A nanobody against a spirochaete PTS EIIA domain

The target was a PTS EIIA type-2 domain-containing protein from Spirochaetota, possibly one domain of a longer chain. Its site combined helical surfaces, a strand and neighbouring loops, and the binder, a 125-residue nanobody, approached it with CDR1 and CDR3. All structures and binding effects here were computed and would need experiments to confirm them.

Target sequence: MGTLARMVRQECVLLDVDVSAKAEILSCLIQSLYDAGYLSDTELLRRDIMAREAQASTNIGYGCAVPHAHSAALDKSLLAIARLAHPLEADTPDGQPVNLVFLLAGPRDSAGLHLKLLSKLVRLLHDADLRQALLSAADSQAICHLLLEKDT

Starting nanobody: QVQLVESGGGSVQAGGSLRLSCAASGKTFLFRAMGWFRQAPGKEREGVAALNVKDGSTYYADSVKGRFTVSLDNAKNTVYLQMNSLKPEDTALYYCAAALLYEDTVLNEDVYQYWGQGTQVTVSA

Here is the predicted structure of the unmutated complex.
């Protein structure tokens, strides 16, 4: 199994991201996808994410945000992850600041898969043990391994 | 733990009315959408009605538009489905569902993370 874990790329799992705004976090994640060769147009993906964000917040509580979009800038669905060096204050359902950001992006013709991946991600992030393990993970490989273990 | 408990199902003659209730408990402040789905024997589960918890917008399947009304009582954490002018084809097991993110495909069951066990509605010709 492990459909969600297959979407994550270790080089797009960023630790100790030290920025002060959500837009900067998204820029880091988008850049990581570009640098890894998965993304051809950074501005197109940014616009698609911002358009989705404008419809409704993707802050889900428990210190997590799940920005997501369909974009022609990608030819497959991918998950990029940022763990923040400092929690970001944001309007969240439970008043907690954000410390983990999960960017899920995929092509427009994969809408059904994208929705299933997003729903699974959101469900997994309600697991307090998983969240604590992600925050404590020593490196990006450990984060990828944790997702593989929980994605059953 | 989040729980959704449906009630109000039963048997009714065609043309009648029923009101379904779904009492939500647990971390309900996290919900961004709630909805009703139904599954008739031998058919796939389909979205019936849903609402955006933040702004109160409501959405309906074409087959029930004008006959069904979804509403939310925030004080009781309860979502309702008022079903009027019921038809035999409305016979189904009705499920309540809740989602942690609002998506514009709000009648697609894949949006929802939490589900009740369902309440049966039977409409006699």
């Amino acid at each position: 199994m492990g459909t969600l874990a297959r979407m994550v790329r270790q080089e797009c799992v960023l630790l100790d991201v030290d920025v002060s705004a959500k837009a900067e976090i998204l820029s880091c994640l988008i850049q990581s996808l570009y640098d890894a060769g998965y993304l051809s147009d950074t501005e197109l993906l940014r616009r698609d994410i911002m358009a989705r964000e404008a419809q409704a917040s993707t802050n889900i509580g428990y210190g997590c945000a799940v920005p997501h979009a369909h974009s022609a800038a990608l030819d497959k669905s991918l998950l990029a992850i940022a763990r923040l060096a400092h929690p970001l204050e944001a309007d969240t359902p439970d008043g907690q600041p954000v410390n983990l950001v999960f960017l899920l992006a995929g092509p427009r013709d994969s809408a059904g898969l994208h929705l299933k991946l997003l729903s699974k991600l959101v469900r997994l992030l309600h697991d307090a043990d998983l969240r604590q393990a992600l925050l404590s993970a020593a490196d990006s490989q450990a984060i990828c391994h944790l997702l593989l273990e929980k994605d059953t | 733990q989040v729980q959704l408990v449906e009630s109000g199902g039963g048997s009714v003659q065609a043309g009648g009315s029923l009101r379904l209730s779904c009492a939500a408990s647990g971390k309900t402040f996290l919900f961004r959408a709630m909805g009703w789905f139904r599954q008739a024997p031998g058919k796939e589960r389909e979205g019936v009605a849903a609402l955006n918890v933040k702004d109160g917008s409501t959405y309906y399947a074409d087959s029930v538009k004008g006959r069904f009304t979804v509403s939310l009582d925030n004080a009781k954490n309860t979502v309702y489905l008022q079903m009027n002018s019921l038809k035999p084809e409305d016979t189904a097991l009705y499920y309540c569902a809740a989602a942690l993110l609002y998506e514009d495909t709000v009648l697609n069951e894949d949006v929802y993370q939490y589900w009740g066990q369902g309440t049966q509605v039977t409409v006699s010709a």

Numbering runs sequentially along each chain and follows no antibody scheme. Every mutation was in the binder, and each variant was built on and compared with the baseline, the best design up to that point.

The first variant combined Leu30→Glu in CDR1 with Tyr102→Thr in CDR3. Leu30 had rested against target Tyr62 and Pro93, while Tyr102 lay on target Ala56 and hydrogen-bonded through its backbone to Arg52. According to the structural model, the pair greatly decreased binding. No reliable pose emerged, so the loss could not be traced to either mutation.

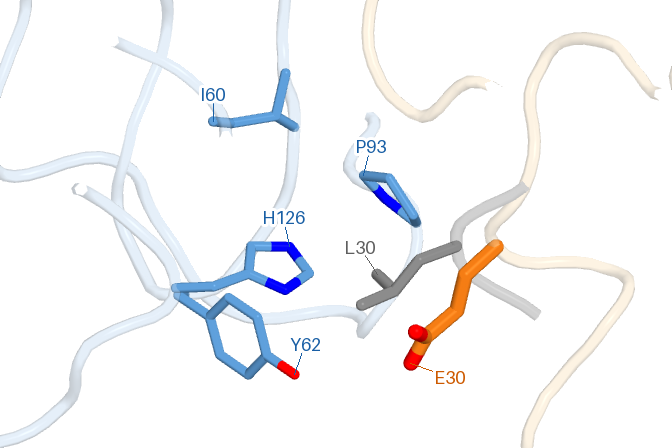
Leu30→Glu laid onto the baseline pose near target Tyr62 and Pro93, with the old side chain gray, the new one orange and target residues blue. Throughout, dashed lines are the polar contacts of just the one model drawn; some don't hold up in repeat predictions, and the text doesn't count them.

Leu101→Thr came with Tyr114→Leu, both in CDR3. Leu101 had nestled among target Thr58, Ile60, Val66, Leu118 and Val122, and Tyr114 had hydrogen-bonded to target His126. Predicted affinity fell below the baseline. Thr101 only grazed the hydrophobic pocket, probably being too short and polar for it, and Leu114 found no lasting partner.

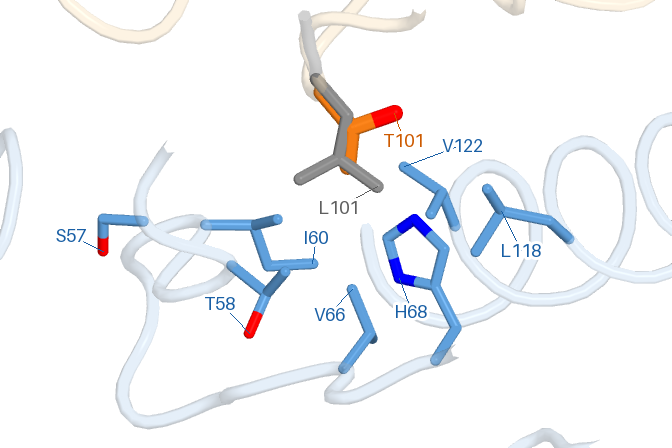
Leu101→Thr among target Ile60, Val66, Leu118 and Val122.

Leu101→Thr was also paired with Tyr102→Asn, altering both the pocket residue and its neighbour on target Ala56. Against the baseline, this sharply lowered computed affinity. The complex could not be placed with confidence; two adjacent small polar residues may have offered too little surface to bury.

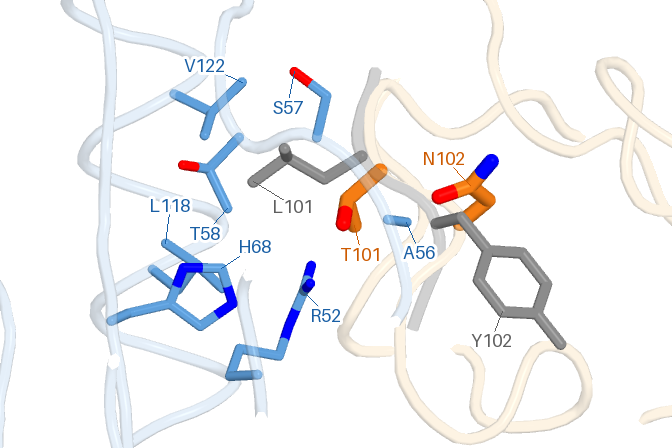
Leu101→Thr and Tyr102→Asn laid onto the baseline pose near target Arg52, Ala56 and Leu118.

Leu30→Glu, at the contact with target Tyr62 and Pro93, returned alongside Gln113→Leu. Gln113, in CDR3, had hydrogen-bonded to target Ser119 and touched Val122 and Arg123. With these mutations, the nanobody was expected to bind less well. Glu30 merely brushed Pro93, and binder Lys27 lost its packing against Tyr62. Leu113 reached Arg123 and His126 but could not form the hydrogen bond. A carboxylate plausibly suited the tyrosine and proline rings poorly.

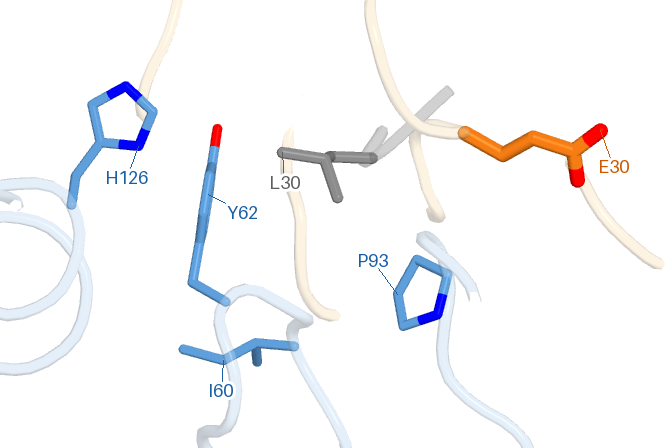
Leu30→Glu beside target Tyr62 and Pro93.

Tyr102→Val was joined by Asp110→Ser. Tyr102 had covered target Ala56; Asp110, in CDR3, had lain against target Leu115 and Lys116, forming a salt bridge with the lysine. The variant showed reduced binding in the model. Both positions kept their backbone hydrogen bonds, to Arg52 and Ser119 respectively, but lost their side-chain contacts, and binder Gln113 let go of Ser119. The smaller residues apparently left the surface uncovered, despite new packing between binder Glu103 and target Leu118.

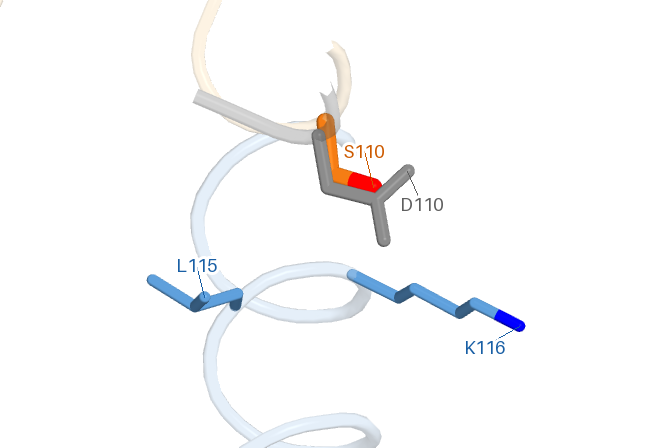
Asp110→Ser near target Leu115 and Lys116.

Gln113→Leu and Tyr114→Gln replaced the residues hydrogen-bonded to target Ser119 and His126. Once they were introduced, the nanobody became a much weaker predicted binder. Leu113 still touched Val122 and Arg123, but Gln114 made no stable contact, and binder Lys27 slipped off target Tyr62. Losing both hydrogen bonds and the aromatic ring probably loosened this end of CDR3.

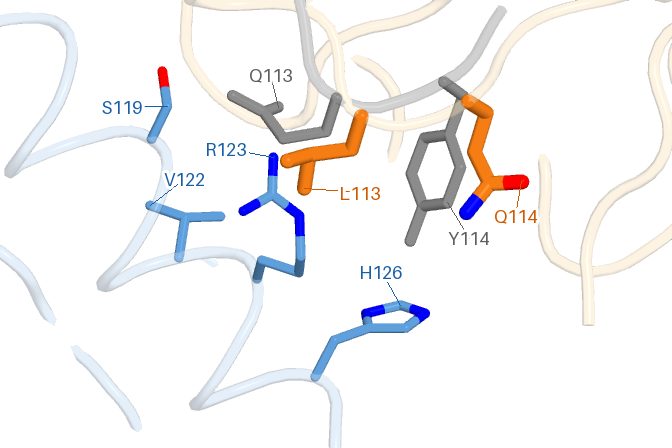
Gln113→Leu and Tyr114→Gln beside target Ser119, Val122, Arg123 and His126.

Leu100→Met and Tyr102→Pro changed the CDR3 residues lying on target Val122 and His126 and on Ala56, respectively. The structural model indicated decreased binding. Both new residues kept the same partners, so the contacts did not explain the decline.

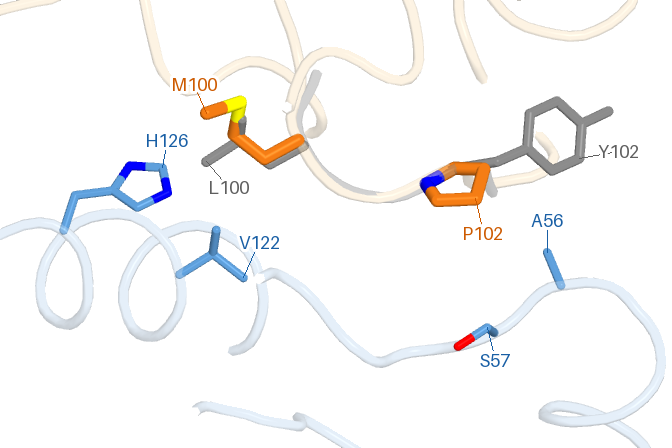
Leu100→Met and Tyr102→Pro near target Ala56, Val122 and His126.

Glu103→Leu was combined with Gln113→Asp. Glu103, in CDR3, had formed a salt bridge with target Arg52 and a hydrogen bond with His68, while Gln113 had bonded to Ser119. Computed affinity dropped far below the baseline, and no dependable pose was found. Leucine can make neither of the glutamate's polar interactions, a likely cost, although Asp113 may have contributed.

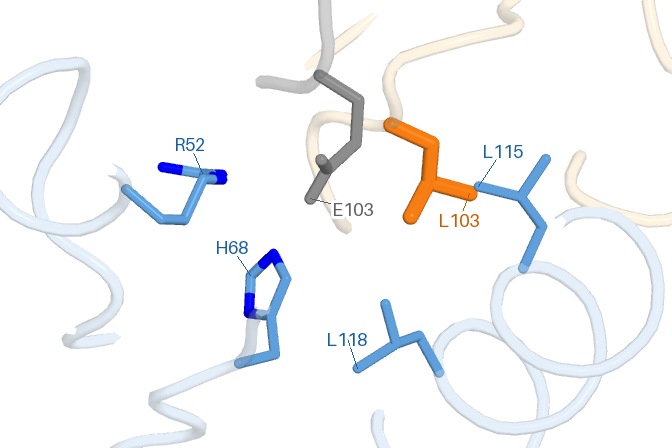
Glu103→Leu near target Arg52, His68, Leu115 and Leu118.

Phe29→Met in CDR1 accompanied Val111→Leu in CDR3. Phe29 had lain over target Pro93 and Asp94, and Val111 against target Leu115. Relative to the baseline, the pair raised predicted affinity, and both were carried forward. Leu111 kept the Leu115 contact, whereas Met29 only skimmed Pro93 and binder Leu100 lost its packing on target His126. The longer leucine may have fitted better, but the contacts gave no clear explanation.

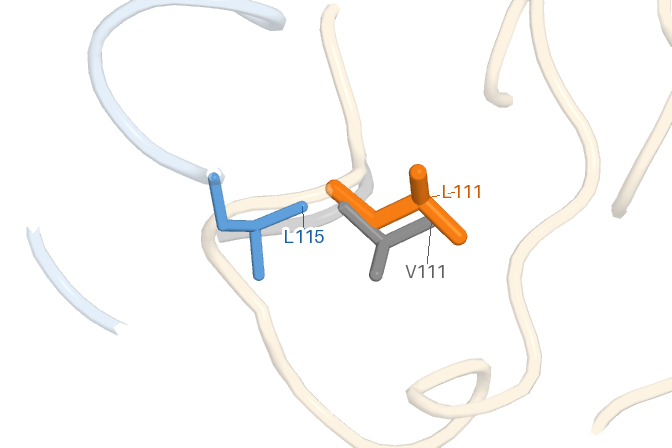
Val111→Leu against target Leu115.

Next came Asp110→Thr and Tyr114→Trp. In the new baseline, Asp110 touched target Leu115 and Lys116 without a salt bridge, and Tyr114 both leaned on and hydrogen-bonded to target His126. So mutated, the nanobody was expected to bind better, and it became the baseline. Thr110 preserved the packing and the backbone bond to Ser119, perhaps helped by a methyl group that serine lacks. Trp114 lay against His126. Its broader ring may have offset the loss of hydrogen bonds both there and between binder Gln113 and Ser119.

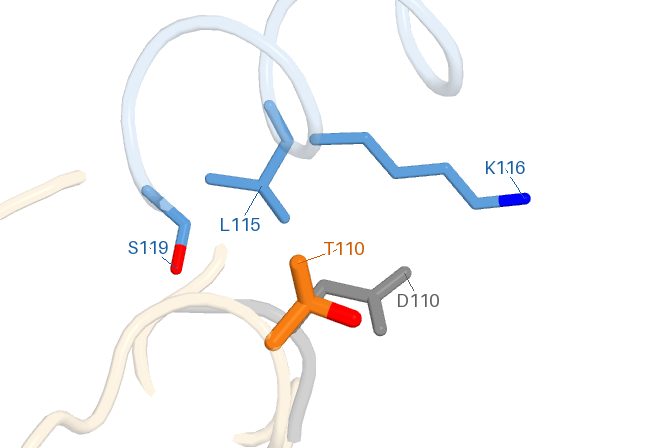
Asp110→Thr beside target Leu115, Lys116 and Ser119.

Leu100→Gln and Leu101→Gly replaced adjacent leucines, the first now touching target Ile60 and Val122, the second filling the pocket lined by Thr58, Ile60, Val66 and Leu118. The variant showed greatly reduced predicted binding and had no trustworthy pose. Glycine would leave the pocket empty and the loop more flexible, though this variant alone could not separate the mutations.

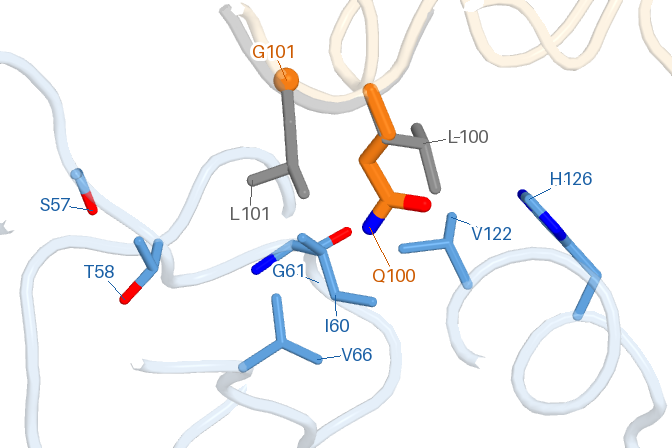
Leu100→Gln and Leu101→Gly laid onto the baseline pose near target Thr58, Ile60, Val66 and Val122.

Leu30→Arg was paired with Leu100→Phe. Leu30 had touched target Tyr62, Pro93 and Asp94, and Leu100 had spanned Ile60 and Val122. Once mutated, the nanobody became a far weaker binder in the model. Arg30 gained a salt bridge to target Asp91 and a hydrogen bond to the Thr92 backbone but left Tyr62, while Phe100 exchanged Val122 for Tyr62. Binder Lys27 and Thr110 also lost packing. The new polar bonds, likely exposed to water, apparently could not repay this rearrangement.

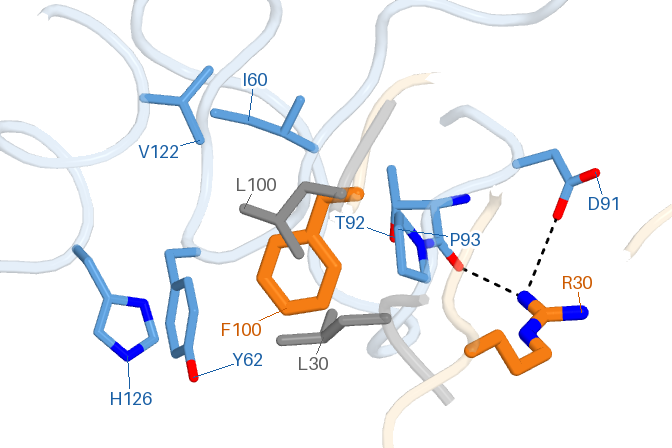
Leu30→Arg and Leu100→Phe near target Ile60, Tyr62, Asp91, Thr92 and Pro93.

Leu101→Ile and Leu111→Phe altered the pocket residue and the one resting on target Leu115. By the structural model, binding decreased markedly. Ile101 touched target Ile60, Val66 and His68 but no longer Thr58 or Leu118, and Phe111 gained no partner. Isoleucine branches nearer the backbone than leucine, so the pocket may have required a particular shape as well as hydrophobicity.

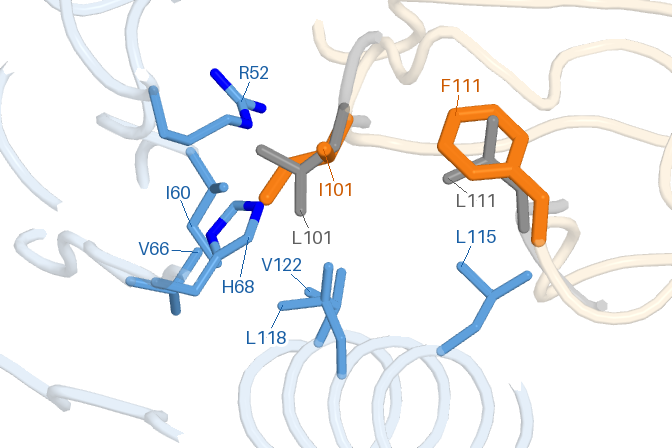
Leu101→Ile and Leu111→Phe among target Ile60, Val66, His68, Leu115 and Leu118.

Leu30→Thr and Arg32→Val changed two CDR1 residues sharing target Pro93, with Leu30 also reaching Tyr62 and Asp94. Predicted affinity was much diminished from the baseline. Thr30 retained only Pro93, and Val32 had no persistent contact. Both were probably too short, and gains elsewhere, binder Met29 meeting Tyr62 and Gln113 bonding to Ser119, did not compensate.

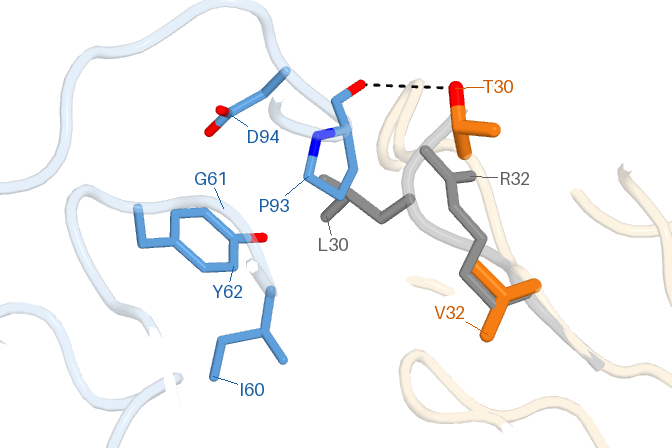
Leu30→Thr and Arg32→Val near target Tyr62, Pro93 and Asp94.

Leu111→Ile, at the contact with target Leu115, was combined with Trp114→Tyr, which restored the original residue beside target His126. Compared with the baseline, the pair lowered modelled affinity. Ile111 still touched Leu115, and Tyr114 both packed against His126 and regained its hydrogen bond. That bond was not enough, suggesting that ring area at 114, side-chain shape at 111, or both mattered more.

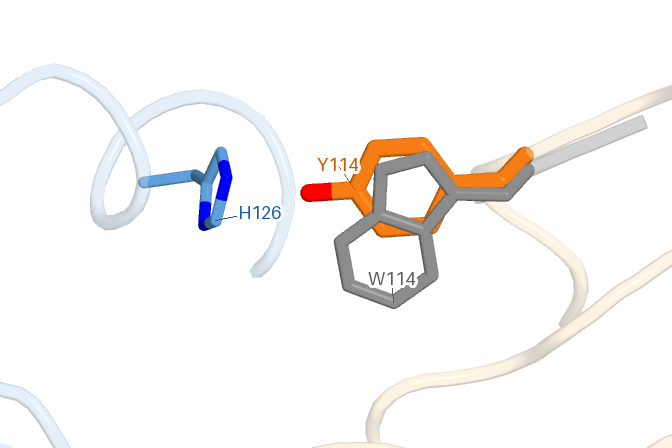
Trp114→Tyr beside target His126.

Glu103→Phe and Thr110→Tyr put aromatic rings at two CDR3 positions. Glu103 had engaged target Arg52, His68 and Leu118, and Thr110 had lain along Leu115, Lys116 and Ser119. With both changes, the nanobody was expected to bind far worse. The pose was uncertain, as with the earlier replacement of Glu103, consistent with a need for its charge, although crowding by either ring was also possible.

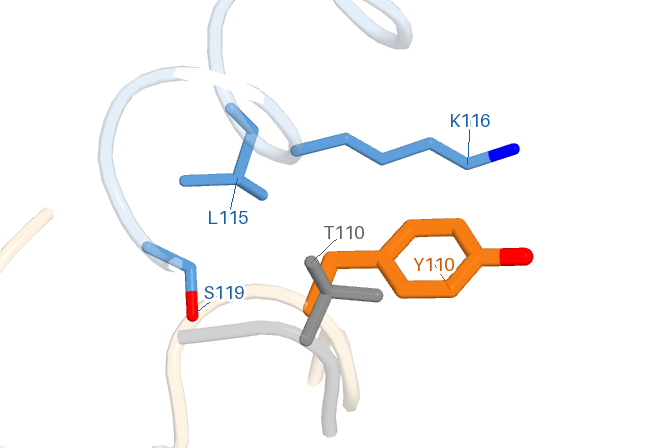
Thr110→Tyr near target Leu115, Lys116 and Ser119.

Leu100→Gln, at the contact with target Ile60 and Val122, was tried with Tyr102→Phe, at the contact with Ala56 and Arg52. The variant showed improved predicted binding and became the baseline. Gln100 stayed on Val122 and added hydrogen bonds to the Ile60 backbone and to His126, while Phe102 kept the tyrosine's contacts. Binder Met29 and Leu101 gained packing on target Asp94 and His68, respectively, and Lys27 lost it on Tyr62. The bridging amide was a plausible source of the gain, and the result pointed to Gly101 as the likelier cause of the earlier loss with Gln100.

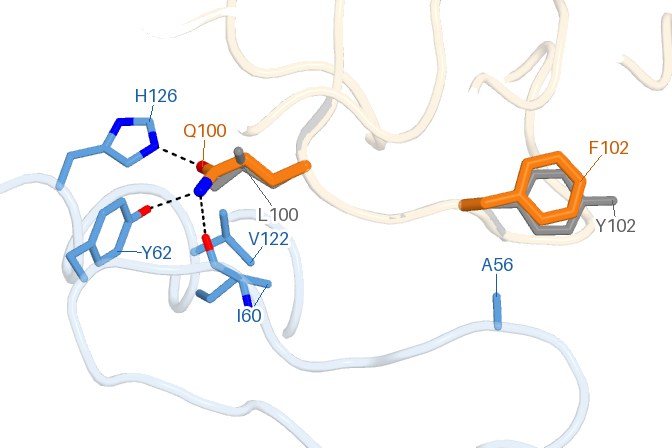
Leu100→Gln and Tyr102→Phe near target Ala56, Ile60, Val122 and His126.

Leu101→Val and Gln113→Asn each shortened a side chain by one carbon. Leu101 had filled its pocket, and Gln113 now rested on target Val122 and His126. Once these were introduced, the nanobody became a much weaker predicted binder. Val101 made only glancing contacts and Asn113 lost Val122. Insufficient reach probably outweighed a new hydrogen bond from binder Arg32 to the backbone of target Asn59.

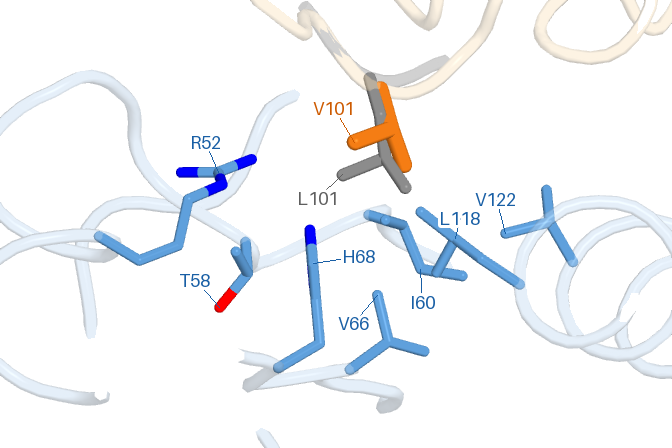
Leu101→Val among target Thr58, Ile60, Val66, His68 and Leu118.

The best design overall carried Phe29→Met, Leu100→Gln, Tyr102→Phe, Asp110→Thr, Val111→Leu and Tyr114→Trp. It was predicted to bind far better than the starting nanobody, with a confidently modelled interface.

Final nanobody: QVQLVESGGGSVQAGGSLRLSCAASGKTMLFRAMGWFRQAPGKEREGVAALNVKDGSTYYADSVKGRFTVSLDNAKNTVYLQMNSLKPEDTALYYCAAAQLFEDTVLNETLYQWWGQGTQVTVSA

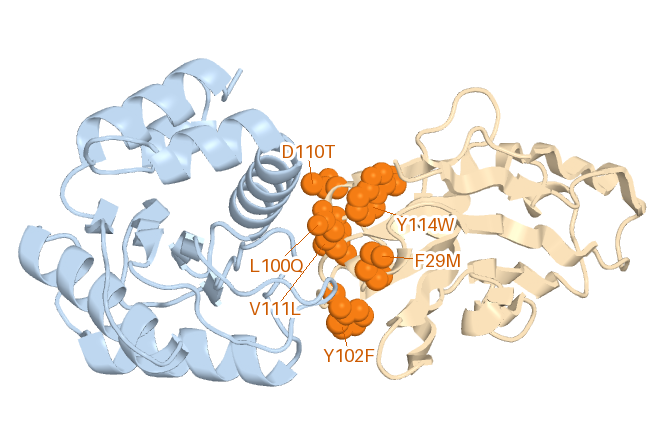
The final complex, with the target pale blue, the binder pale orange and side chains differing from the start as orange spheres.

Because mutations came in pairs, each positional preference remained an inference. At the centre, the predictions favored binder Leu101 in the pocket formed by target Thr58, Ile60, Val66, His68 and Leu118, and acidic Glu103 facing Arg52 and His68. Beside them, they favored an amide at 100 linking the target Ile60 backbone to His126, and an aromatic ring at 102 over Ala56.

Along the target surface from Leu115 to His126, the predictions favored compact Thr110, Leu111 against Leu115, the reach of Gln113 and a broad tryptophan ring at 114. In CDR1, they favored Leu30 on target Tyr62 and Pro93, supported by Arg32, with methionine accepted at 29. They argued against shortening or reshaping Leu101, removing the charge at 103, placing charged or short polar residues at 30, and giving up the ring at 102 or 114. Added polar bonds accompanied a predicted gain when the surrounding packing was largely preserved, but not when they came at its expense.